The target is a DUF1836 domain-containing protein from Flavobacterium.

Target sequence: MNKEIIEKVTKSCNEIFADQKNYKLPDEYNYGHLPLCVIDSIFSIGVKYEAVKNVVNRFCDHYKIDKSSNTEELTTSHFLELMEQQTVQELAENIYKNRQRTSTVSGILKSEAVVLFLKVLQKYKVESLNDIDKIITNDQFEIEIKKISGQKSGISLQYFFMLAGSDDLIKPDRMILRFLENILEEKVSLNDCQVILTGVTEQLKNNGFNITAKKLDNLIWNYQRDIQTDSPTIQDDTL

Starting binder: NSDDDEELFAAVLDIFFRLAREHGAGLPETEFNDAVLELARELGFDVELALDYAEHIYRAGMAQARRRAARQ

Predicted complex (target, then binder):
């Protein structure tokens, strides 16, 4: 990726977002705990949406977990401690109240698959939603997940990344593209948007921002939306 | 069978990513559902399950889009 392009966008972001160096994502609409994304993604195959919601809600009700809470985020290790209080058979029967298996012939209980998935996350030190970037492009992690019964296709893993808010699975939309093209005064491909945002994120961190690619994407999206709805606001400082 | 269920889920998810890439946060649910329905009918998948997956995936994916849109 052209270093000059990343530096130009970073300069603009430094100026536009100068007072948002510690921006926090709004979290009221998603799971507040990474392990809930694992439960949802594993139970989703071959199970109706209402039944998946019930599995997640029953688990949370049993352990008195607020599934949306961001202020008291529970870790992968914490969920493993809760799950290891009983057998995977007892988890399925008494807590999830769902005995679905990963396949009908040679599968394991989905309750067991969740435990195995969480153990791989723990091995890679992925304990919270903010840790997801550690595994997005990690081929060895993907290989280890795919060894779990029912996970060979990688479909649940792909869905897990979407639930956890991975930037790699949801391409930047037209707002991000427009922001970059306005700064660069040239067309930018959708594929290049992610690479540029990743590079800009790293430079902003070096400039004292407490930021991730996901946070930067959200800041840019909100900024560009507000300019388009409230025109005629001047967009950047290179004017 | 369970292979068909995985294949269907993967197909619905791929449709979601493709259309979300084109529309961003403005992806209409009806356009997504129509694409899923067309695919399920063409390939002989269970239509009821396909639309159930569509609801699940759309709501999860749009929660991400709403998070990006929300202001403090």
């Amino acid at each position: 990726m052209n270093k000059e392009i990343i530096e130009k966008v970073t300069k603009s972001c430094n100026e536009i977002f100068a007072d948002q160096k510690n921006y926090k994502l709004p979290d009221e609409y998603n799971y507040g705990h990474l392990p809930l994304c694992v439960i949802d993604s594993i139970f989703s195959i071959g199970v109706k949406y209402e039944a998946v919601k019930n599995v997640v809600n029953r688990f949370c009700d049993h352990y008195k977990i607020d599934k949306s809470s961001n202020t008291e985020e529970l870790t992968t290790s914490h969920f493993l401690e809760l799950m290891e209080q009983q057998t995977v058979q007892e988890l399925a029967e008494n807590i999830y109240k769902n005995r679905q298996r990963t396949s009908t012939v040679s599968g394991i209980l989905k309750s067991e698959a969740v435990v195995l998935f969480l153990k791989v996350l723990q091995k890679y030190k992925v304990e919270s939603l903010n840790d997801i970037d550690k595994i997005i492009t990690n081929d060895q992690f993907e290989i280890e997940i795919k060894k779990i019964s029912g996970q060979k296709s990688g479909i649940s893993l792909q869905y897990f990344f979407m639930l956890a808010g991975s930037d790699d699975l949801i391409k930047p939309d037209r707002m991000i593209l427009r922001f970059l093209e306005n700064i660069l005064e040239e067309k930018v491909s959708l594929n290049d948007c992610q690479v540029i945002l990743t590079g800009v994120t790293e430079q902003l961190k070096n400039n004292g921002f407490n930021i991730t690619a996901k946070k930067l994407d959200n800041l840019i999206w909100n900024y560009q939306r507000d300019i388009q709805t409230d025109s005629p606001t001047i967009q950047d400082d290179t004017l | 069978n369970s292979d068909d269920d995985e294949e269907l889920f993967a197909a619905v998810l791929d449709i979601f990513f493709r259309l979300a890439r084109e529309h961003g946060a403005g992806l209409p649910e009806t356009e997504f559902n129509d694409a899923v329905l067309e695919l399920a009918r063409e390939l002989g998948f269970d239509v009821e399950l396909a639309l159930d997956y569509a609801e699940h995936i759309y709501r999860a994916g749009m929660a991400q889009a709403r998070r990006r849109a929300a202001r403090q």

All structures here come from models, and every effect on binding is predicted from them rather than measured.

## Round 1

Q: In binder helix 3, His56 hydrogen-bonds to the target's Asp40 and Tyr159, and Gln64 to its Leu163 backbone. What follows from His56 to Lys and Gln64 to Phe?

A: The pair is predicted to bind better and becomes the template for further mutations. In a shifted pose, Lys56 forms a salt bridge with Asp40, while Phe64 rests on the target's Met162 and Gly165. Charge pairing and nonpolar contact could both contribute.

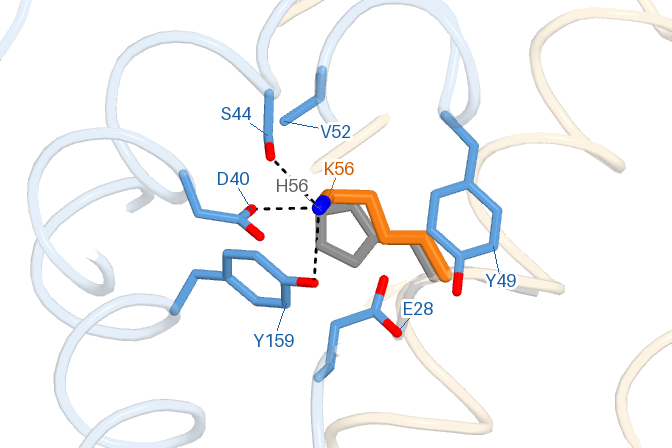
His56 to Lys near Asp40, Ser44 and Tyr159, with the old side chain gray, the new one orange and target residues blue. These views use one predicted model apiece and draw its polar contacts as dashes; the discussion ignores those that don't recur across predictions.

## Round 2

Q: Binder Ser2 (helix 1) grazes the target's Ser103; in helix 3, Leu49 grazes its Lys48 and Ala60 meets its Tyr159 and Met162. How do Ser2 to Asp, Leu49 to Met and Ala60 to His fare?

A: They rank better and are carried forward. Asp2 hydrogen-bonds to target Thr104, and Met49 lies against Val47 and Lys48. His60 bonds to the target's Tyr29 backbone and nestles among Tyr31, Tyr49 and Leu163, plausibly filling space that alanine cannot.

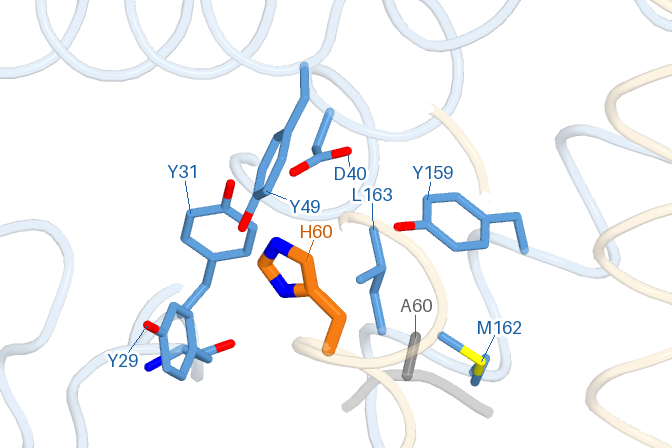
Ala60 to His among target Tyr29, Tyr31, Tyr49 and Leu163.

## Round 3

Q: Binder Asp2 bonds to target Thr104. In helix 3, Asp52 contacts the target's Lys48 and Tyr49, and Arg68 its Trp221. What about Asp2 to His, Asp52 to Ser and Arg68 to Ser?

A: These are predicted to be harmless but no improvement, so the template stays. His2 bonds to the target's Thr102 backbone and Ser52 retains the bond to the Tyr49 backbone, perhaps limiting the cost. Ser68 only brushes target Arg225.

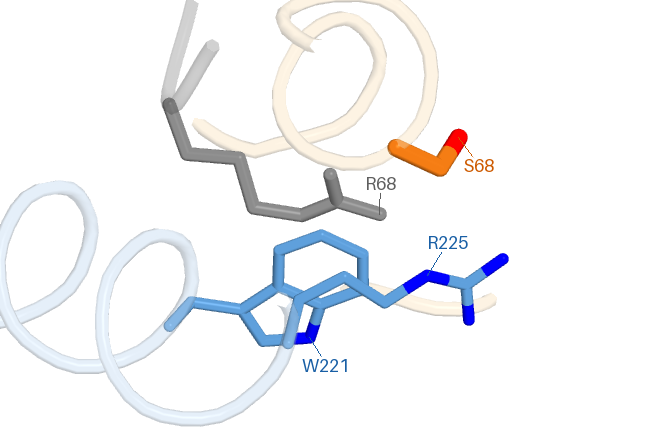
Arg68 to Ser beside target Trp221 and Arg225.

## Round 4

Q: Binder His23 (helix 1) has no lasting contact, Met49 touches the target's Val47 and Lys48, and Glu55 (helix 3) its Tyr49. What do His23 to Val, Met49 to Asp and Glu55 to Met do?

A: The result is a poorer predicted binder and is dropped. Val23 stays free and Met55 still meets Tyr49. Asp49 pairs with Lys48, but binder Glu48 loses that partner, so the mutation may merely swap salt bridges while sacrificing packing.

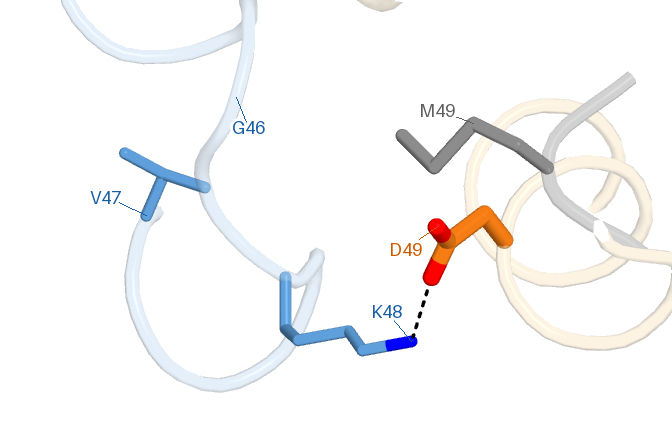
Met49 to Asp near target Val47 and Lys48.

## Round 5

Q: Binder Ala20 (helix 1) makes no steady contact, and Glu48 (helix 3) forms a salt bridge with target Lys48. How do Ala20 to Gln and Glu48 to Met rank?

A: They rank worse, leaving the template unchanged. Neither new residue engages the target, making the lost charge pair the likeliest cause.

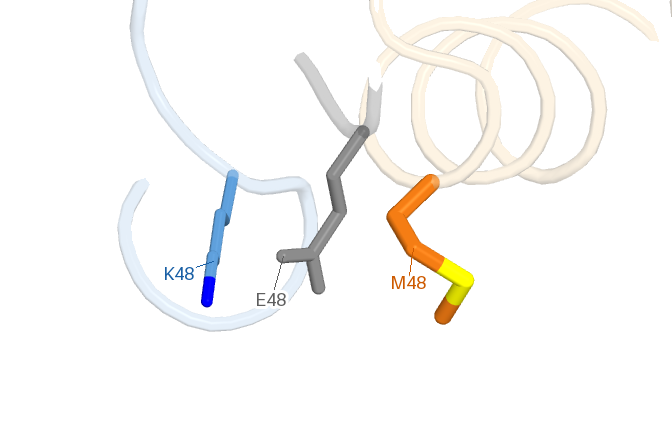
Glu48 to Met opposite target Lys48.

## Round 6

Q: Binder Leu13 (helix 1) lies on the target's Gln158 and Tyr159, and Asp52 bonds to its Tyr49 backbone. What comes of Leu13 to Arg and Asp52 to Asn?

A: This variant is predicted to bind far worse and is discarded. Arg13 bonds to Gln158 and touches target Met162 but leaves Tyr159, while Asn52 switches to the target's Val47 backbone. A charge may sit badly on the largely nonpolar patch that leucine covers.

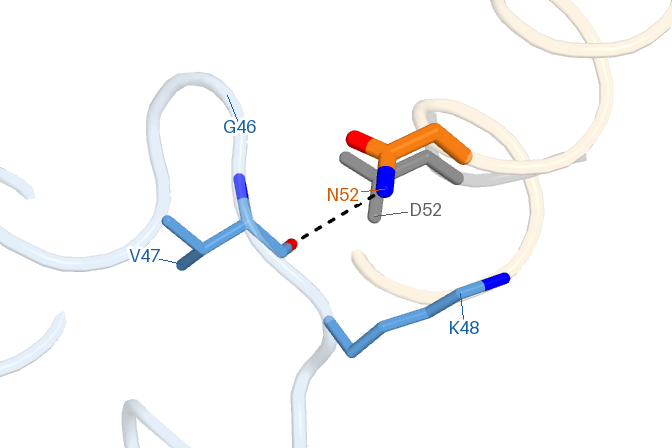
Asp52 to Asn near target Gly46, Val47 and Lys48.

## Round 7

Q: Binder Asp2 bonds to target Thr104, and Lys56 pairs with target Asp40. What is the effect of Asp2 to Asn and Lys56 to Asn?

A: The change is predicted to be very damaging and is not kept. Asn2 lets go of Thr104. Asn56 bonds to the target's Ser44 and Tyr159 but cannot form the salt bridge. That is probably the greater loss, since round 3 tolerates losing Thr104.

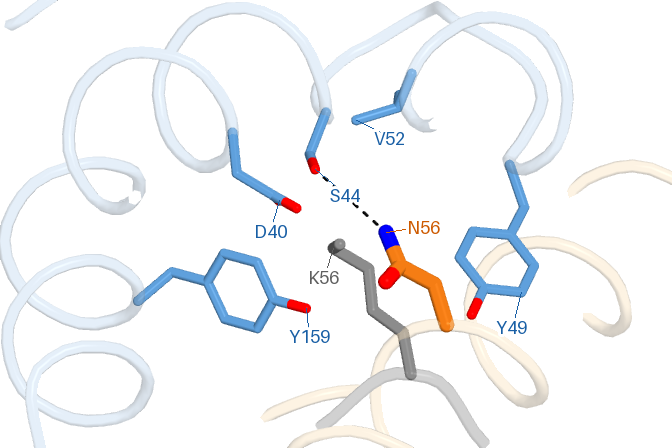
Lys56 to Asn near target Asp40, Ser44 and Tyr159.

## Round 8

Q: Binder Leu13 covers the target's Gln158 and Tyr159, Glu22 (helix 1) grazes its Arg174, and Phe64 now only skims its Ile170, Lys214 and Asp217. How do Leu13 to Ala, Glu22 to Phe and Phe64 to Tyr fare?

A: They rank far worse and are set aside. Tyr64 reaches target Met162, but Ala13 and Phe22 hold no steady contact. Alanine is probably too short to replace leucine's packing.

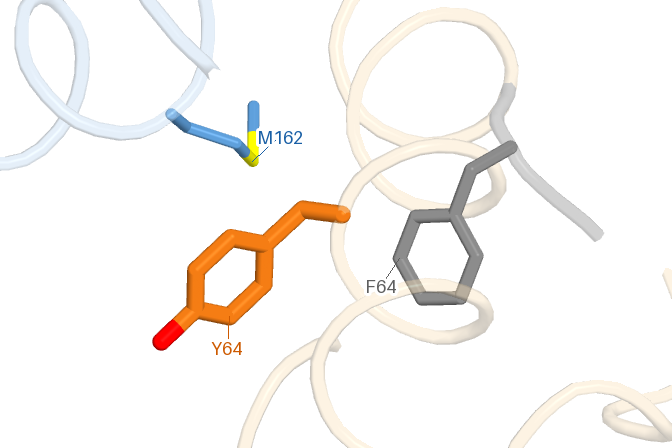
Phe64 to Tyr beside target Met162.

## Round 9

Q: Binder Glu31 (helix 2) has no regular target contact, while Arg68 leans on target Trp221. What about Glu31 to Gln and Arg68 to Lys?

A: The pair is predicted to be harmful, so the template stands. Gln31 remains free, and Lys68 just brushes the target's Lys171 and Asp173. Round 3 gives up Trp221 without penalty, so the contacts offer no clear explanation.

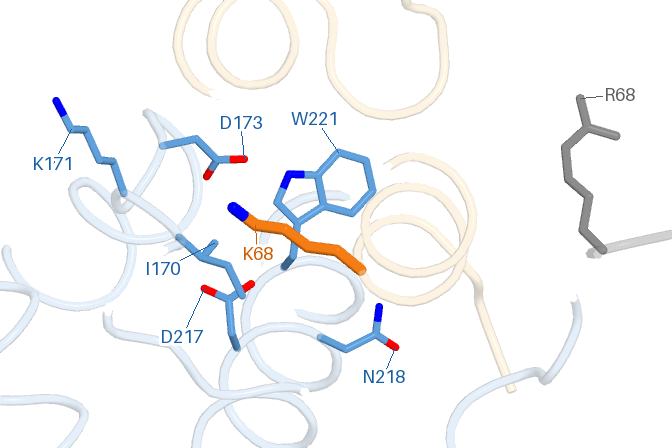
Arg68 to Lys near target Lys171, Asp173 and Trp221.

## Round 10

Q: Binder Leu13 sits against the target's Gln158 and Tyr159, and Glu55 against its Tyr49. What follows from Leu13 to Tyr and Glu55 to Arg?

A: The design is predicted to bind worse and is dropped. Arg55 keeps Tyr49, and Tyr13 additionally reaches the target's Ile155 and Leu169. However, binder Phe17 loses target Met162 as the pose moves, so the larger ring may displace its neighbours.

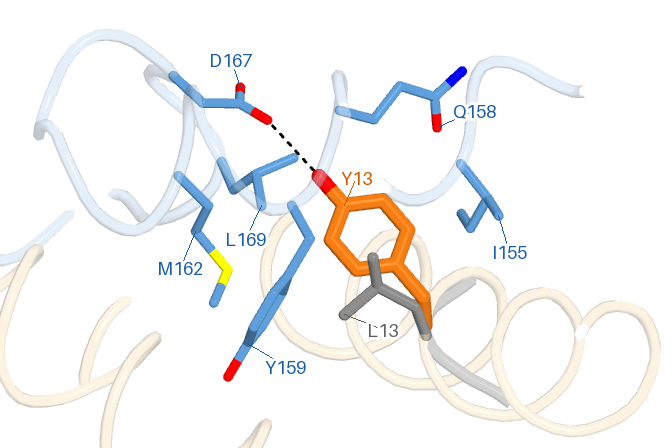
Leu13 to Tyr among target Ile155, Gln158, Tyr159 and Leu169.

## Round 11

Q: Binder Phe9 (helix 1) fits among the target's Ser44, Ile45, Ile155 and Tyr159, while Arg66 (helix 3) grazes its Tyr29. What do Phe9 to Tyr and Arg66 to Glu do?

A: They give a much poorer predicted binder, which is rejected. Tyr9 keeps the same neighbours and Glu66 has no steady partner. Burying a hydroxyl in a mostly nonpolar pocket could be costly, as could the charge reversal.

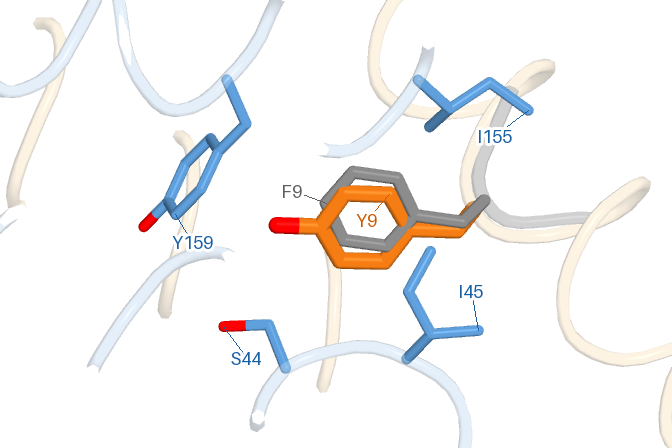
Phe9 to Tyr among target Ser44, Ile45, Ile155 and Tyr159.

## Round 12

Q: In binder helix 3, Glu48 pairs with target Lys48, while Asp52 and Arg59 touch target Tyr49. How do Glu48 to Leu, Asp52 to Gln and Arg59 to Lys rank?

A: They rank worse and are not adopted. Gln52 preserves the bond to the Tyr49 backbone and Lys59 stays on that residue, but Leu48 disengages. The missing salt bridge is again the likely cost.

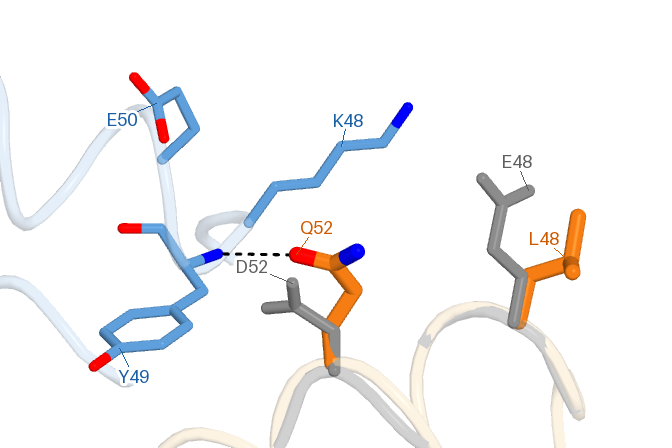
Asp52 to Gln and Glu48 to Leu near target Lys48 and Tyr49.

## Round 13

Q: Binder Phe16 (helix 1) rests on target Met162, and Glu48 pairs with target Lys48. What comes of Phe16 to Tyr and Glu48 to Leu?

A: This is predicted to be damaging, and the template is retained. Tyr16 still meets Met162, whereas Leu48 finds no partner, again suggesting that the charge pair matters.

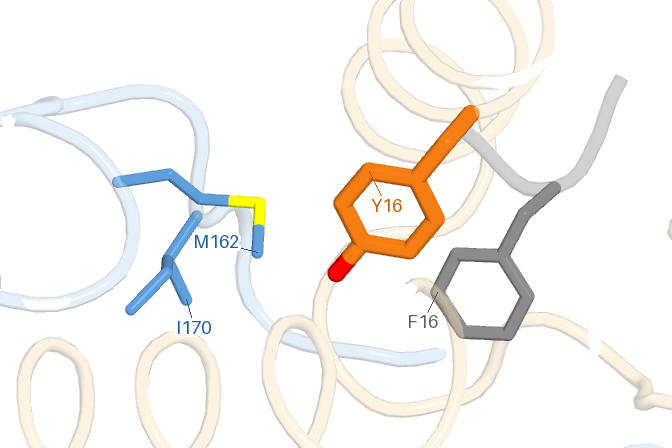
Phe16 to Tyr near target Met162 and Ile170.

## Round 14

Q: In binder helix 1, Glu6 bonds to the target's Ser153 and Phe17 contacts its Gln158, Met162 and Leu169; Arg68 lies on its Trp221. What about Glu6 to Val, Phe17 to Leu and Arg68 to Ile?

A: The trio is predicted to be advantageous and becomes the template. Val6 and Leu17 touch the target only lightly, and Ile68 has no steady contact. Binder Arg66 takes over Trp221 in a shifted pose, but the contacts do not explain the gain.

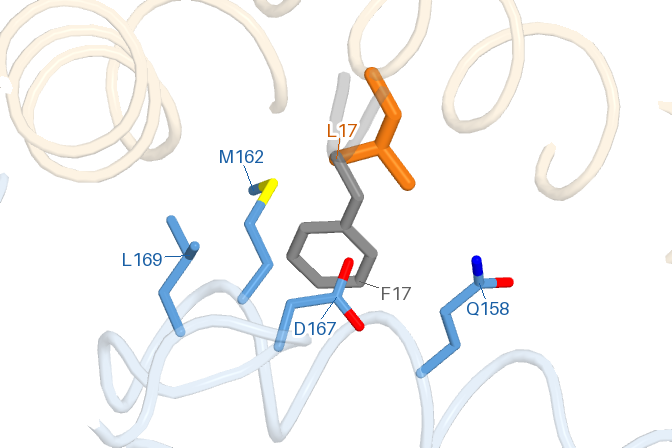
Phe17 to Leu near target Gln158, Met162 and Leu169.

## Round 15

Q: Binder Asp5 (helix 1) touches target Gly46, and Arg66 now lies on target Trp221. How do Asp5 to Pro and Arg66 to Leu fare?

A: They are predicted to bind worse and are dropped. Pro5 adds contact with target Ile45, while Leu66 disengages. Losing arginine's reach and charge, or disturbing the helix with proline, may be responsible.

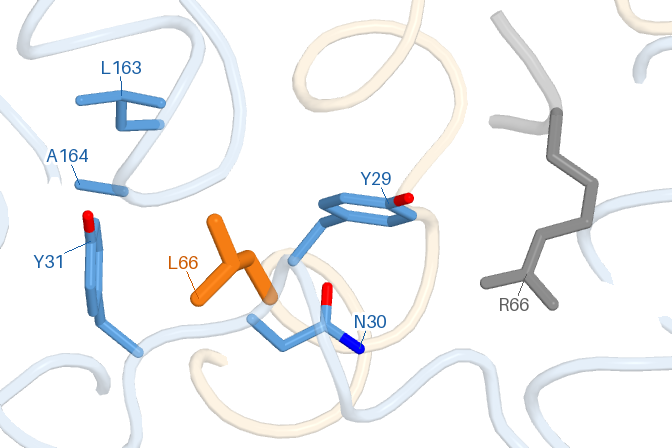
Arg66 to Leu near target Tyr29, Asn30 and Tyr31.

## Round 16

Q: Binder Leu13 contacts target Gln158 and Tyr159, Lys56 pairs with target Asp40, and Arg71 (helix 3) is free. What follows from Leu13 to Met, Lys56 to Tyr and Arg71 to His?

A: The variant ranks far worse and is discarded. Its modelled placement is too uncertain to read contacts from. Tyrosine cannot form the Asp40 salt bridge and may crowd the site, though any of these mutations could contribute.

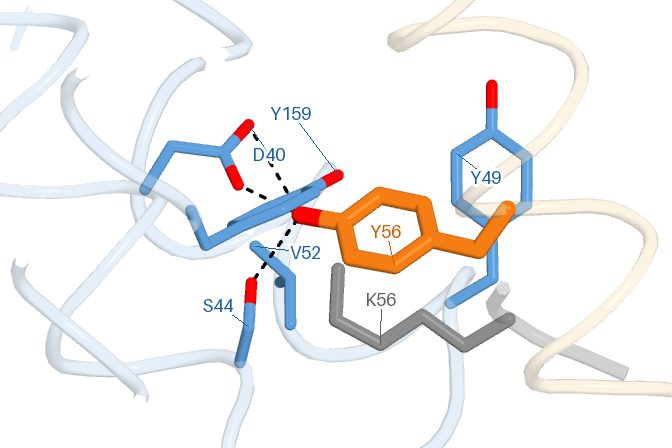
Lys56 to Tyr with target Asp40, Ser44, Tyr49 and Tyr159.

## Round 17

Q: Binder Ala65 (helix 3) has no lasting target contact. What does Ala65 to Leu do alone?

A: It is predicted to be helpful and joins the template. Leu65 merely grazes target Ile170, but the pose shifts, and binder Asp14 and Arg18 form salt bridges with the target's Arg225 and Asp226, respectively. The benefit seems indirect, and comes despite Arg18 also nearing the like-charged Arg225.

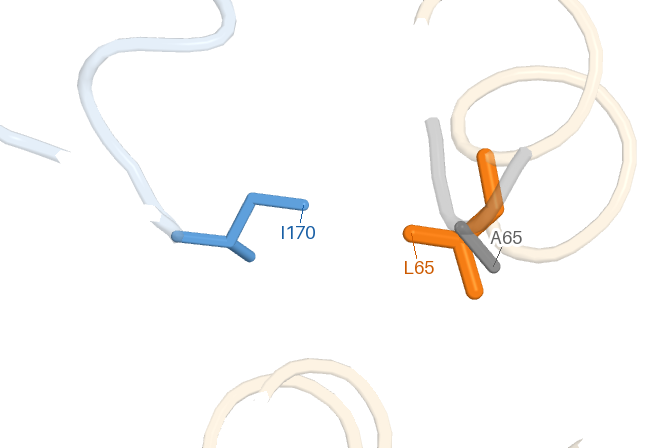
Ala65 to Leu beside target Ile170.

## Round 18

Q: Binder Arg21 (helix 1) now pairs with the target's Asp217, bonds to its Asn218 and Ile170 backbone, and lies on its Trp221. Binder Ile68 touches target Asp167. What about Arg21 to Trp and Ile68 to Val?

A: The pair is predicted to bind far worse and is rejected. Both new residues lose contact, and the salt bridges from round 17 vanish. Arg21 probably anchors this edge through polar bonds that tryptophan cannot reproduce.

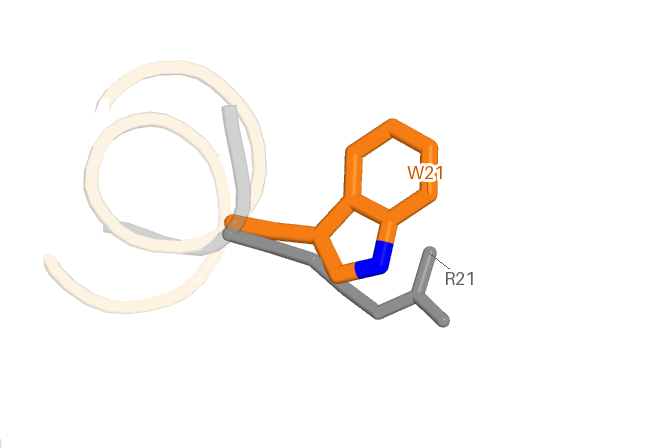
Arg21 to Trp, with no target residue close enough to draw.

## What the target wants

The best design combines rounds 1, 2, 14 and 17 and is predicted to bind far better than the start.

Final binder: NDDDDVELFAAVLDIFLRLAREHGAGLPETEFNDAVLELARELGFDVEMALDYAEKIYRHGMAFLRRIAARQ

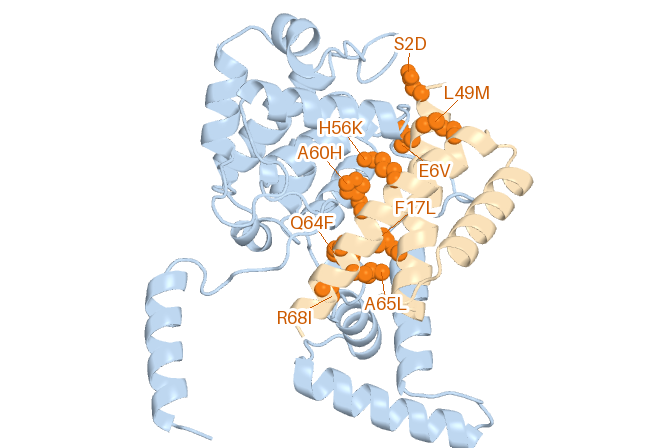
The final complex, with the target pale blue, the binder pale orange and side chains that differ from the start as orange spheres.

Most mutations are tested in groups, so individual preferences are inferences. The predictions favor a nonpolar face on binder helix 1: Phe9 in the pocket of the target's Ile45, Ile155 and Tyr159, and medium-sized Leu13 against its Gln158 and Tyr159. On helix 3, they favor His60 among the target's tyrosines, Met49 along its Gly46 to Lys48 loop, and hydrophobic Phe64 and Leu65 near its Ile170.

They also favor matched charges: binder Lys56 with target Asp40, Glu48 with target Lys48, and Arg21 with target Asp217, supported by binder Asp14 and Arg18 opposite the target's Arg225 and Asp226.

The predictions argue against removing the charge at binder positions 21, 48 or 56, replacing Leu13, or adding a hydroxyl to Phe9. Extra contacts are not reliably helpful when they come at the expense of these anchors.